A minibinder for a NADAR domain-containing protein

The binder covers a patch of this NADAR domain-containing protein where a helical surface, with exposed hydrophobic side chains among lysines and serines, meets loops bearing two tryptophans and a pair of aspartates.

Target sequence: MEKFTFFWRTESPFSQWFKADFTVDGVQYTSAEQYMMHQKALLFGDQQIADKIMKTRSASVQKKLGRQVTGFVQTIWESECQRIVYEGNQAKFTQNEDLLAALLATQGTTLVEASPDDRIWGVGLAEEDPRIRDRKTWRGTNWLGEILTRLREEIGRDRHE

Starting binder, 63 residues: QKRPLTEFDLNFIEALFPDAKVKTVEEFKEFLEKNGGYKKILKEESDGDGEIIIKEIEEILNR

In silico complex, binder last:
Amino acid sequence: MEKFTFFWRTESPFSQWFKADFTVDGVQYTSAEQYMMHQKALLFGDQQIADKIMKTRSASVQKKLGRQVTGFVQTIWESECQRIVYEGNQAKFTQNEDLLAALLATQGTTLVEASPDDRIWGVGLAEEDPRIRDRKTWRGTNWLGEILTRLREEIGRDRHE
Amino acid sequence: QKRPLTEFDLNFIEALFPDAKVKTVEEFKEFLEKNGGYKKILKEESDGDGEIIIKEIEEILNR
């Protein structure tokens, strides 16, 4: 029987919006959202938006700036975005011992983003919706939850090998 | 009180309210009051984002 760990919004350490300091390739970030939106802007060559994203600690602003990236191509973003989110979360969780401990404590469960409005990164259902407890009735693909579950398993495998 | 907005506050305001053109906390407060305030933000944002934006605004106004 598959077991779930549900999360949603900024109070959860698993949220893209959770404040966490980490570094990738010498660049400091304040959340996984900032990393994701910065990499999106760079992927499409929008240096002006990339610079603006780095001038704020606000994930809400970073999300809005990410919607303004010029030169955006949906299929290119779709081919890259999961790798980018994995990379940002890998740095976030491996560089913050309290967050890593929280991630590892979910061992034996699948992480699930219980976002009623996000059918790509989350399941399109709130946690109180009974349909959330069976993946056959999910309304979204749970890409963030699947990425975090895979990250946890890969970190655990490396530590035992 | 004509408190200057910091560079970070200005970047936040420019991203969310590009028409505001404000330099002080008091000007930003007046802009919000004239442009629908928190009710407009809550109406336009989904997934709880509006509540987070309002909290960030309150930090600017009360700093």

All structures and effects on binding described here are computed predictions, not laboratory measurements.

At the start, binder helix 1 lays F8 against target K55, and F12, A15 and L16 around target V61. In a binder loop, E45 forms a salt bridge with target K64, while D47 hydrogen bonds to target W8 and S115. From helix 4, D49 and I52 rest on target W17, D49 and E51 pair with target K63 and R9 respectively, I53 meets target S60, and E56 hydrogen bonds to target S58 and S60. Each trial makes substitutions in the running best binder and is compared with it.

Trial 1 makes I52→V in helix 4, and predicted affinity is higher. Valine keeps the contact with target W17 and adds one with target T10, although binder A15 and D47 lose their packing against target L65 and D117. The shorter branched side chain may sit more comfortably against these loop residues. V52 is carried forward.

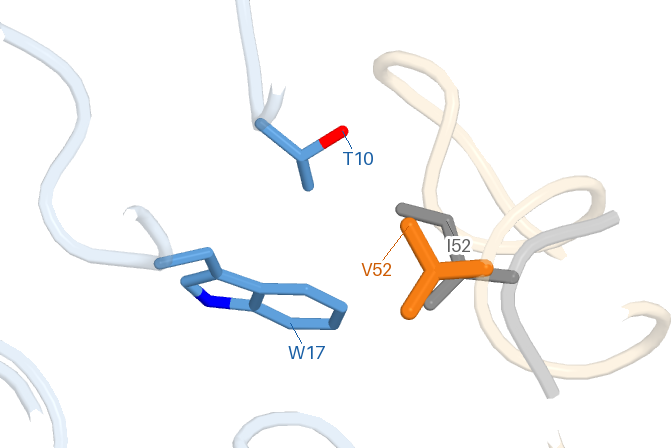
I52→V beside target T10 and W17, with the old side chain in gray, the new one in orange and target residues in blue. Dashes in these pictures mark polar contacts in a single prediction; the discussion ignores those that don't recur across predictions.

Trial 2 combines A15→L in helix 1 with E45→Y in the loop, giving lower predicted affinity. Leucine extends from target V61 to L65, but tyrosine only grazes target K64, where glutamate made a salt bridge. Either the added bulk or the lost charge pair could be responsible.

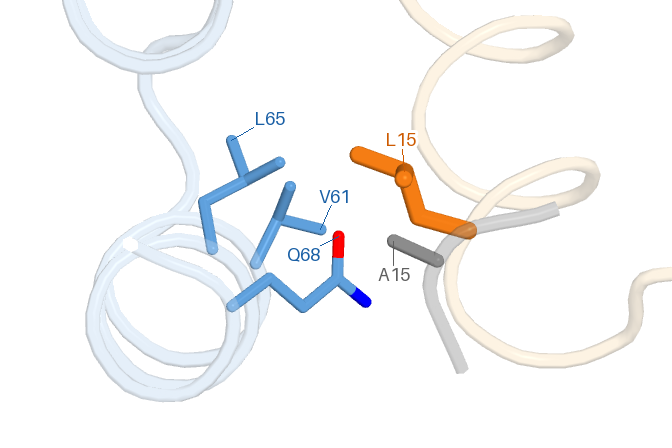
A15→L with target V61, L65 and Q68.

In trial 3, V52→H and E56→Y, both in helix 4, leave predicted affinity far lower. The binder can no longer be placed reliably, so there are no new contacts to read. Plausibly the rings fit poorly where valine met target T10 and W17 and glutamate bonded to target S58 and S60.

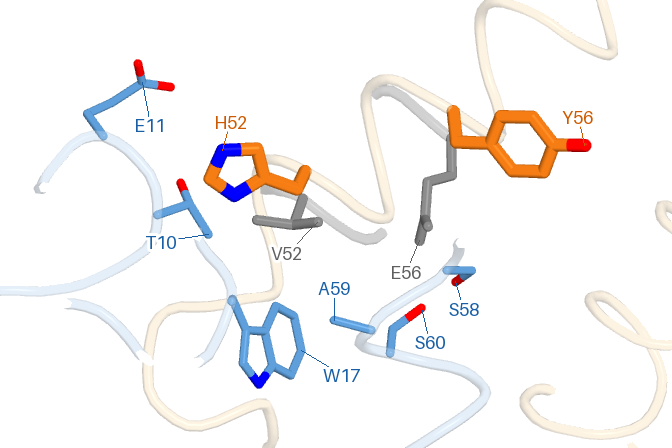
E56→Y and V52→H laid onto the earlier design's pose, near target T10, W17, S58 and S60.

Trial 4 reverses a loop charge with E45→R, and predicted affinity is lower. The salt bridge to target K64 disappears, and arginine finds no lasting partner, perhaps because it is repelled by the lysine. The binder shifts, gaining helix 1 contacts at target K55 and T56 but losing others, including binder L16 against target K64.

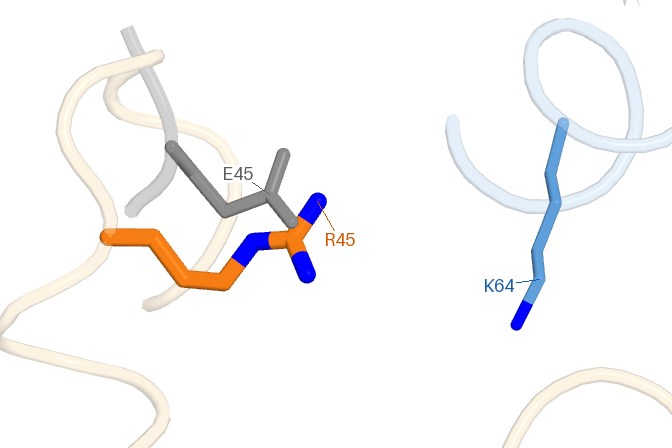
E45→R next to target K64.

With S46→N in the loop and E56→K in helix 4, trial 5 has far lower predicted affinity. Serine lay against target D117 and glutamate bonded to target S58 and S60, but the variant's placement is too uncertain to say what replaces them. Lysine cannot accept those hydrogen bonds, which makes position 56 a suspect, though it has not changed alone.

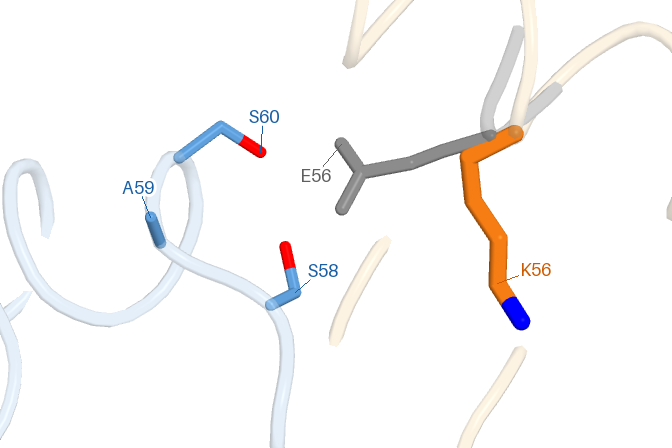
E56→K laid onto the earlier design's pose, with target S58, A59 and S60.

Trial 6 puts V52→D and K55→R into helix 4. Predicted affinity is lower. Aspartate stays against target W17 and hydrogen bonds to T10, while binder position 55, previously unengaged, gains a salt bridge to target E11. These polar gains may not repay the cost of stripping water from a carboxylate beside a tryptophan.

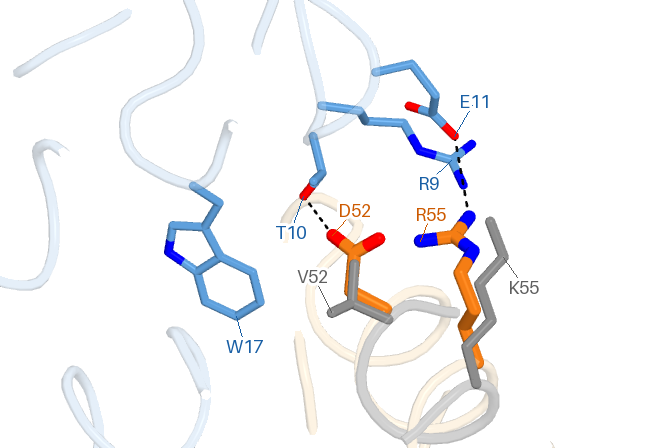
V52→D and K55→R among target R9, T10, E11 and W17.

Trial 7 pairs L16→K in helix 1 with K55→R, and predicted affinity comes out lower. Leucine lay along target K64, whereas the new lysine touches V61, and binder R55 now hydrogen bonds to target T10. Binder F8 gains contacts, but E45 loses its salt bridge. A positive charge probably sits badly so near target K64.

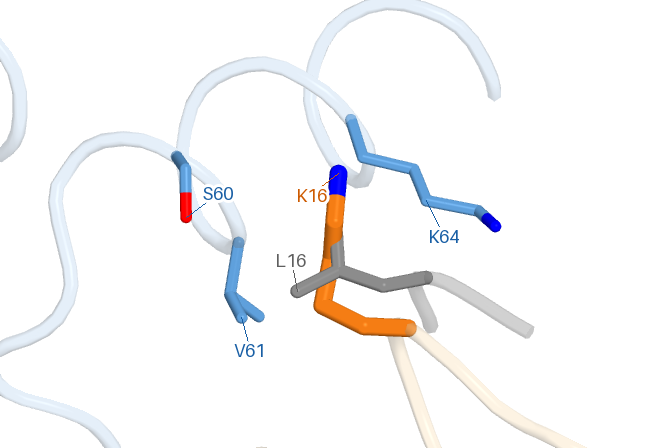
L16→K with target S60, V61 and K64.

In trial 8, V52→I and I54→V in helix 4 give lower predicted affinity. The restored isoleucine touches target W17 but not T10, and neither residue at binder position 54 engages the target. Since this undoes the first trial, position 52 is the likelier cause.

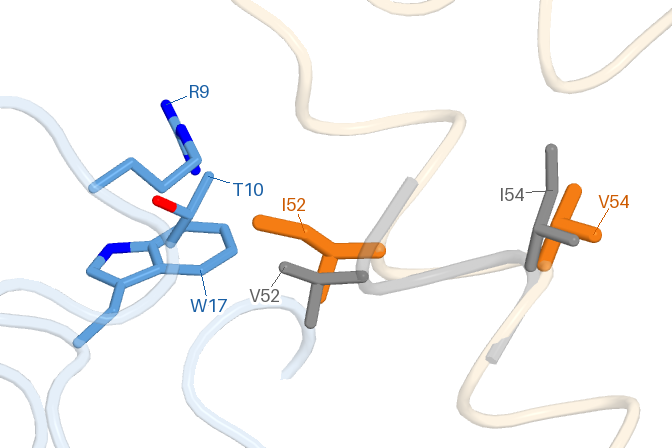
V52→I and I54→V with target R9, T10 and W17.

Trial 9 brings together F8→D in helix 1 and E45→Y in the loop, and predicted affinity is higher. Binder position 8 only brushes target K55 before and after, tyrosine trades the salt bridge with target K64 for a glancing touch, and binder D47 regains packing against target D117. These contacts hardly explain the gain. Aspartate may suit the lysine-rich surroundings better than a little-used phenyl ring, but neither substitution is isolated. Both enter the running best.

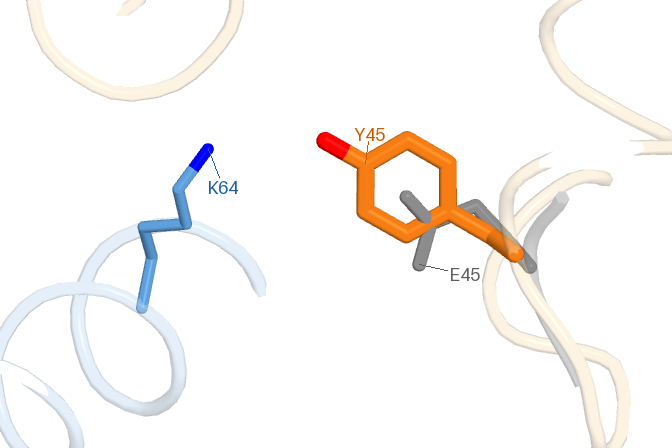
E45→Y next to target K64.

Trial 10 introduces two leucines, D8→L and V52→L, and predicted affinity is much lower. Binder position 8 remains at the fringe of target K55. L52 keeps target T10 and W17 and reaches A59 and S60 too, while binder E56 adds a hydrogen bond to the target A59 backbone. The added contacts do not account for the loss, which might reflect crowding or removal of the negative charge.

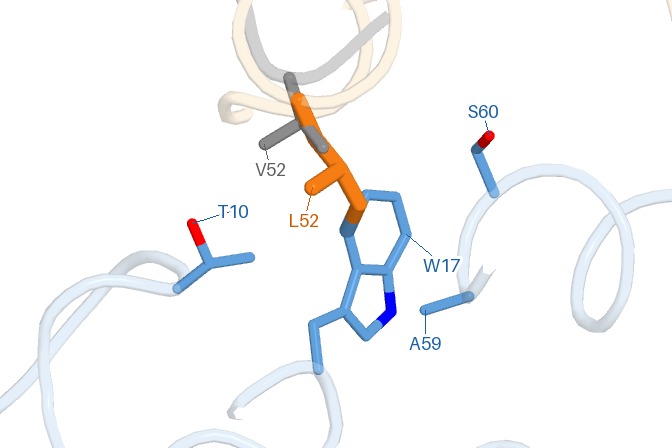
V52→L among target T10, W17, A59 and S60.

For trial 11, F12→L and L16→F exchange side chains on helix 1, with far lower predicted affinity. Both positions still touch target V61, and F16 keeps target K64 while adding S60. No lost contact explains this, so the shape of the fit around V61 may matter more than overall hydrophobicity.

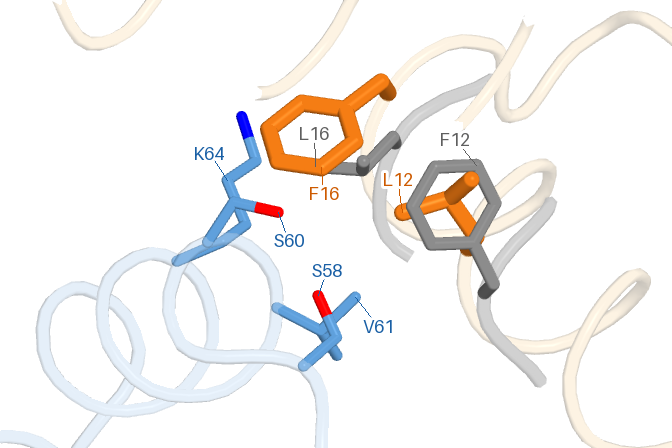
L16→F and F12→L with target S58, S60, V61 and K64.

Trial 12 makes N11→F in helix 1 and F31→Y in helix 2. Predicted affinity is higher. Asparagine had no consistent partner, whereas phenylalanine lies against target K52, T56 and V61, extending the nonpolar contact along the helical surface. Binder position 31 stays off the interface, so F11 is the likelier contributor, although an effect of Y31 on the fold cannot be excluded. Both are kept.

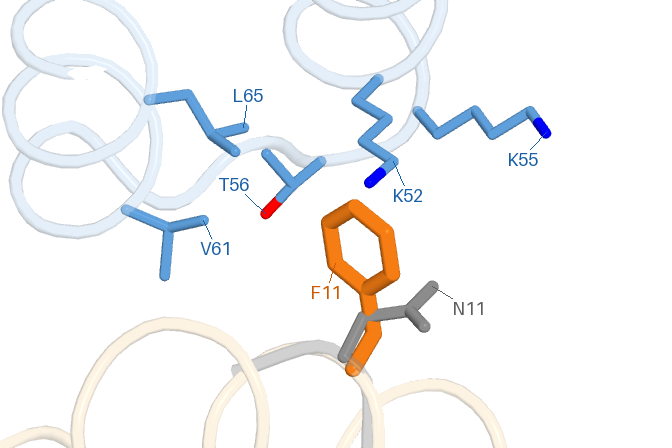
N11→F with target K52, K55, T56, V61 and L65.

In trial 13, Y45→L in the loop and D49→Y in helix 4 send predicted affinity far lower. Leucine gives up the light touch on target K64. Y49 meets target T10 and W17 but cannot replace aspartate's salt bridge to K63, a plausible source of the loss. Binder F11 also leaves target V61, and D47 loses its hydrogen bonds to target W8 and S115.

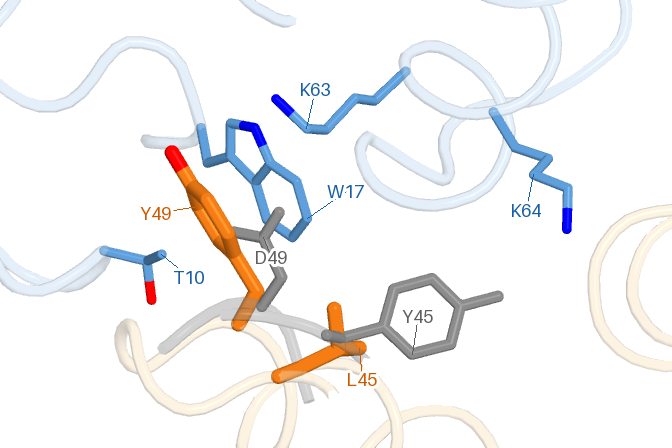
D49→Y and Y45→L with target T10, W17, K63 and K64.

Trial 14 combines Y45→D with V52→I, and predicted affinity is much lower. D45 loses touch with target K64, while isoleucine retains both of valine's partners. Binder D47 exchanges its hydrogen bonds to target W8, S115 and D117 for salt bridges with K63 and R67. The added charge may rearrange the loop unfavorably, though isoleucine could share the blame.

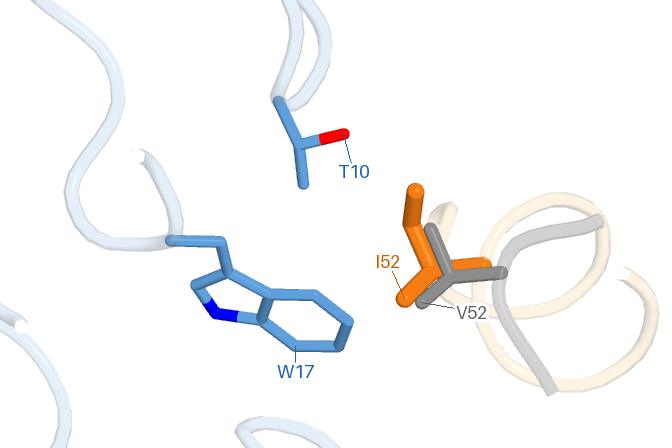
V52→I beside target T10 and W17.

With L16→M and V52→I, trial 15 leaves predicted affinity about the same. Methionine covers target S60, V61 and K64 as leucine did and adds a backbone hydrogen bond to K64, while isoleucine keeps target T10 and W17. These conservative substitutions may each be tolerated here, or may offset one another. The running best is unchanged.

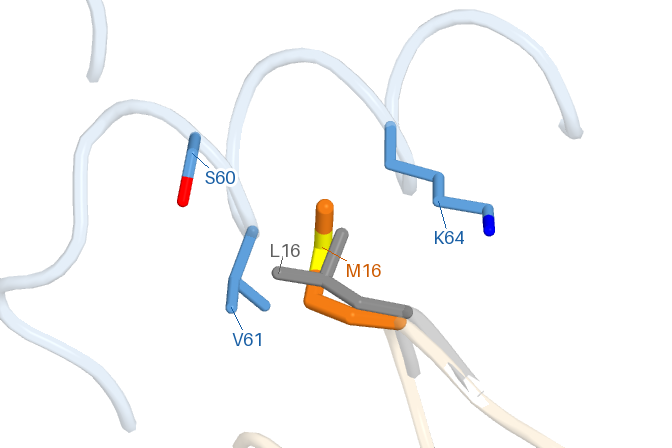
L16→M with target S60, V61 and K64.

Trial 16 tries L16→A and Y45→H, for a far lower predicted affinity. Alanine scarcely reaches target V61 and K64, histidine skims target S60 where tyrosine skimmed K64, and the binder adopts a different pose. Removing leucine's bulk probably takes away a support that seats helix 1.

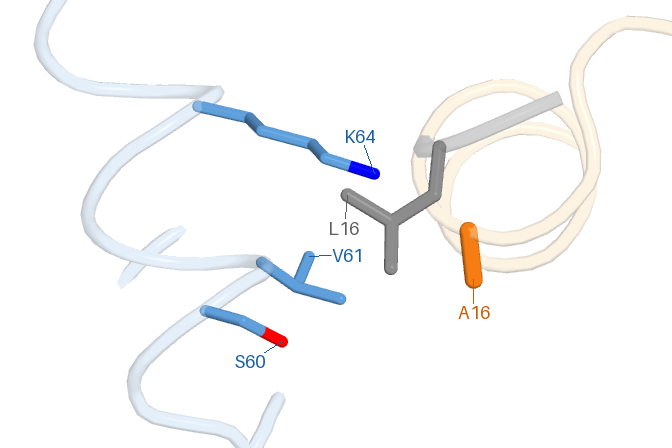
L16→A with target S60, V61 and K64.

In trial 17, helix 1 receives F11→E and F12→I, and predicted affinity is far lower. Glutamate gives up the ring's contacts with target K52, T56 and V61 for a faint one with K55, while isoleucine keeps target V61 and adds S58. The binder shifts, making new contacts elsewhere and breaking the hydrogen bonds of its D47. Lost aromatic packing is a reasonable explanation.

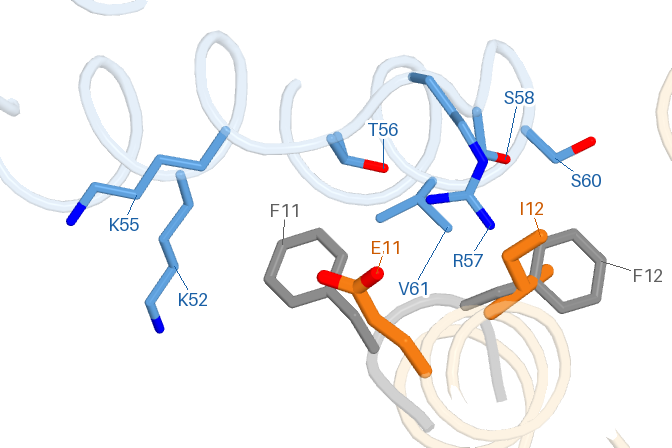
F11→E and F12→I along target K52, K55, T56, S58 and V61.

Trial 18 makes the single loop substitution D47→S, and predicted affinity is essentially unchanged. Aspartate hydrogen bonded to target W8 and S115 but lay near the negative charges of target D117 and D118. Serine only brushes W8 and D117, so relief from repulsion may balance the lost bonds. The running best keeps D47.

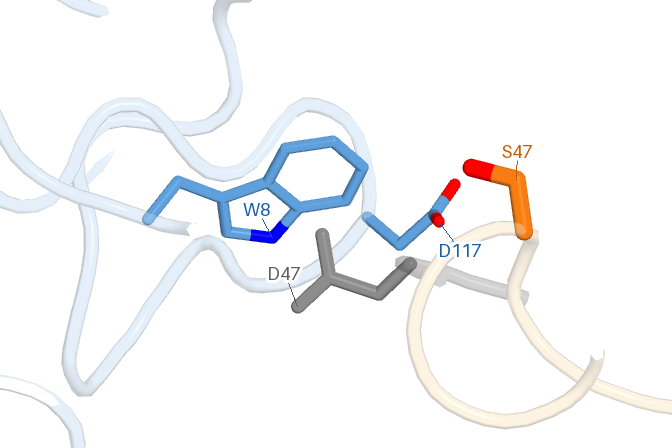
D47→S near target W8 and D117, with the old binder laid onto the new pose.

Trial 19 makes D47→A, with predicted affinity again about level. Alanine retains only the backbone hydrogen bond to target D117, and binder V52 loses target T10. Apparently neither that contact nor the aspartate side chain is essential, which cautions against blaming earlier losses on D47's broken bonds alone. The substitution is not kept.

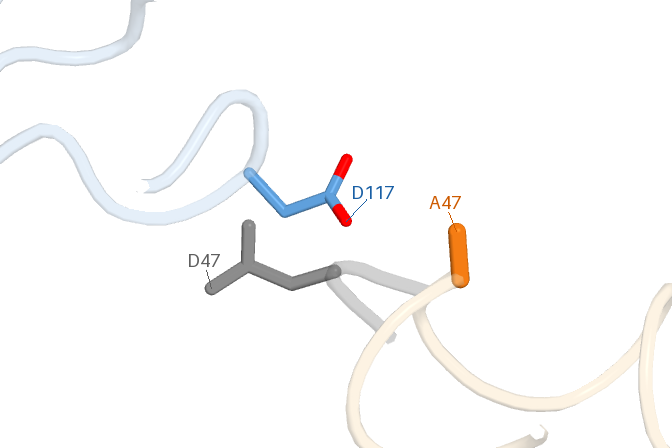
D47→A near target D117, with the old binder laid onto the new pose.

The overall best is the design from trial 12, carrying F8→D, N11→F, F31→Y, E45→Y and I52→V. Its predicted affinity is far higher than that of the start, and its interface is modelled with confidence.

Final sequence: QKRPLTEDDLFFIEALFPDAKVKTVEEFKEYLEKNGGYKKILKEYSDGDGEVIIKEIEEILNR

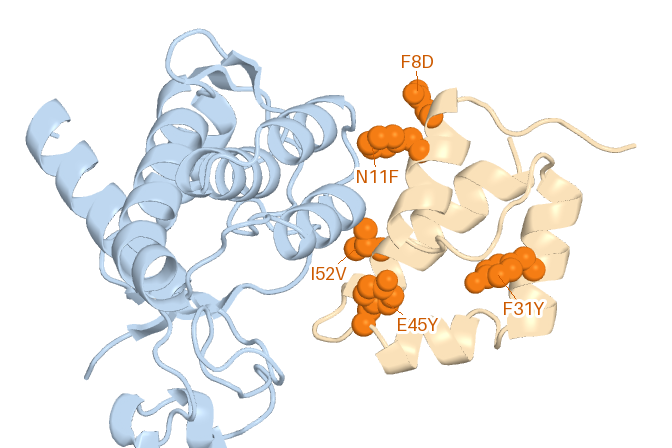
The final complex, with the target in pale blue, the binder in pale orange and side chains that differ from the start as orange spheres.

The predictions favor a binder that surrounds target V61 with a well-fitted hydrophobic face: phenylalanines at 11 and 12, alanine at 15, and leucine, or possibly methionine, at 16. On helix 4 they favor a compact nonpolar residue at 52, preferably valine, against target W17. The best design also retains the untested I53 against target S60 and two carboxylates, D49 for target K63 and E56 for target S58 and S60. At the margins, binder D8 and Y45 are favored as a pair, and position 47 accepts aspartate, serine or alanine.

The predictions argue against arginine at binder position 45. Less certainly, because the substitutions came in pairs, they argue against lysine, alanine or phenylalanine at 16, leucine, histidine or aspartate at 52, leucine, histidine or aspartate at 45, and giving up the rings at 11 and 12 or the acids at 49 and 56. On this surface, side chains of suitable size and charge appear to matter more than additional contacts.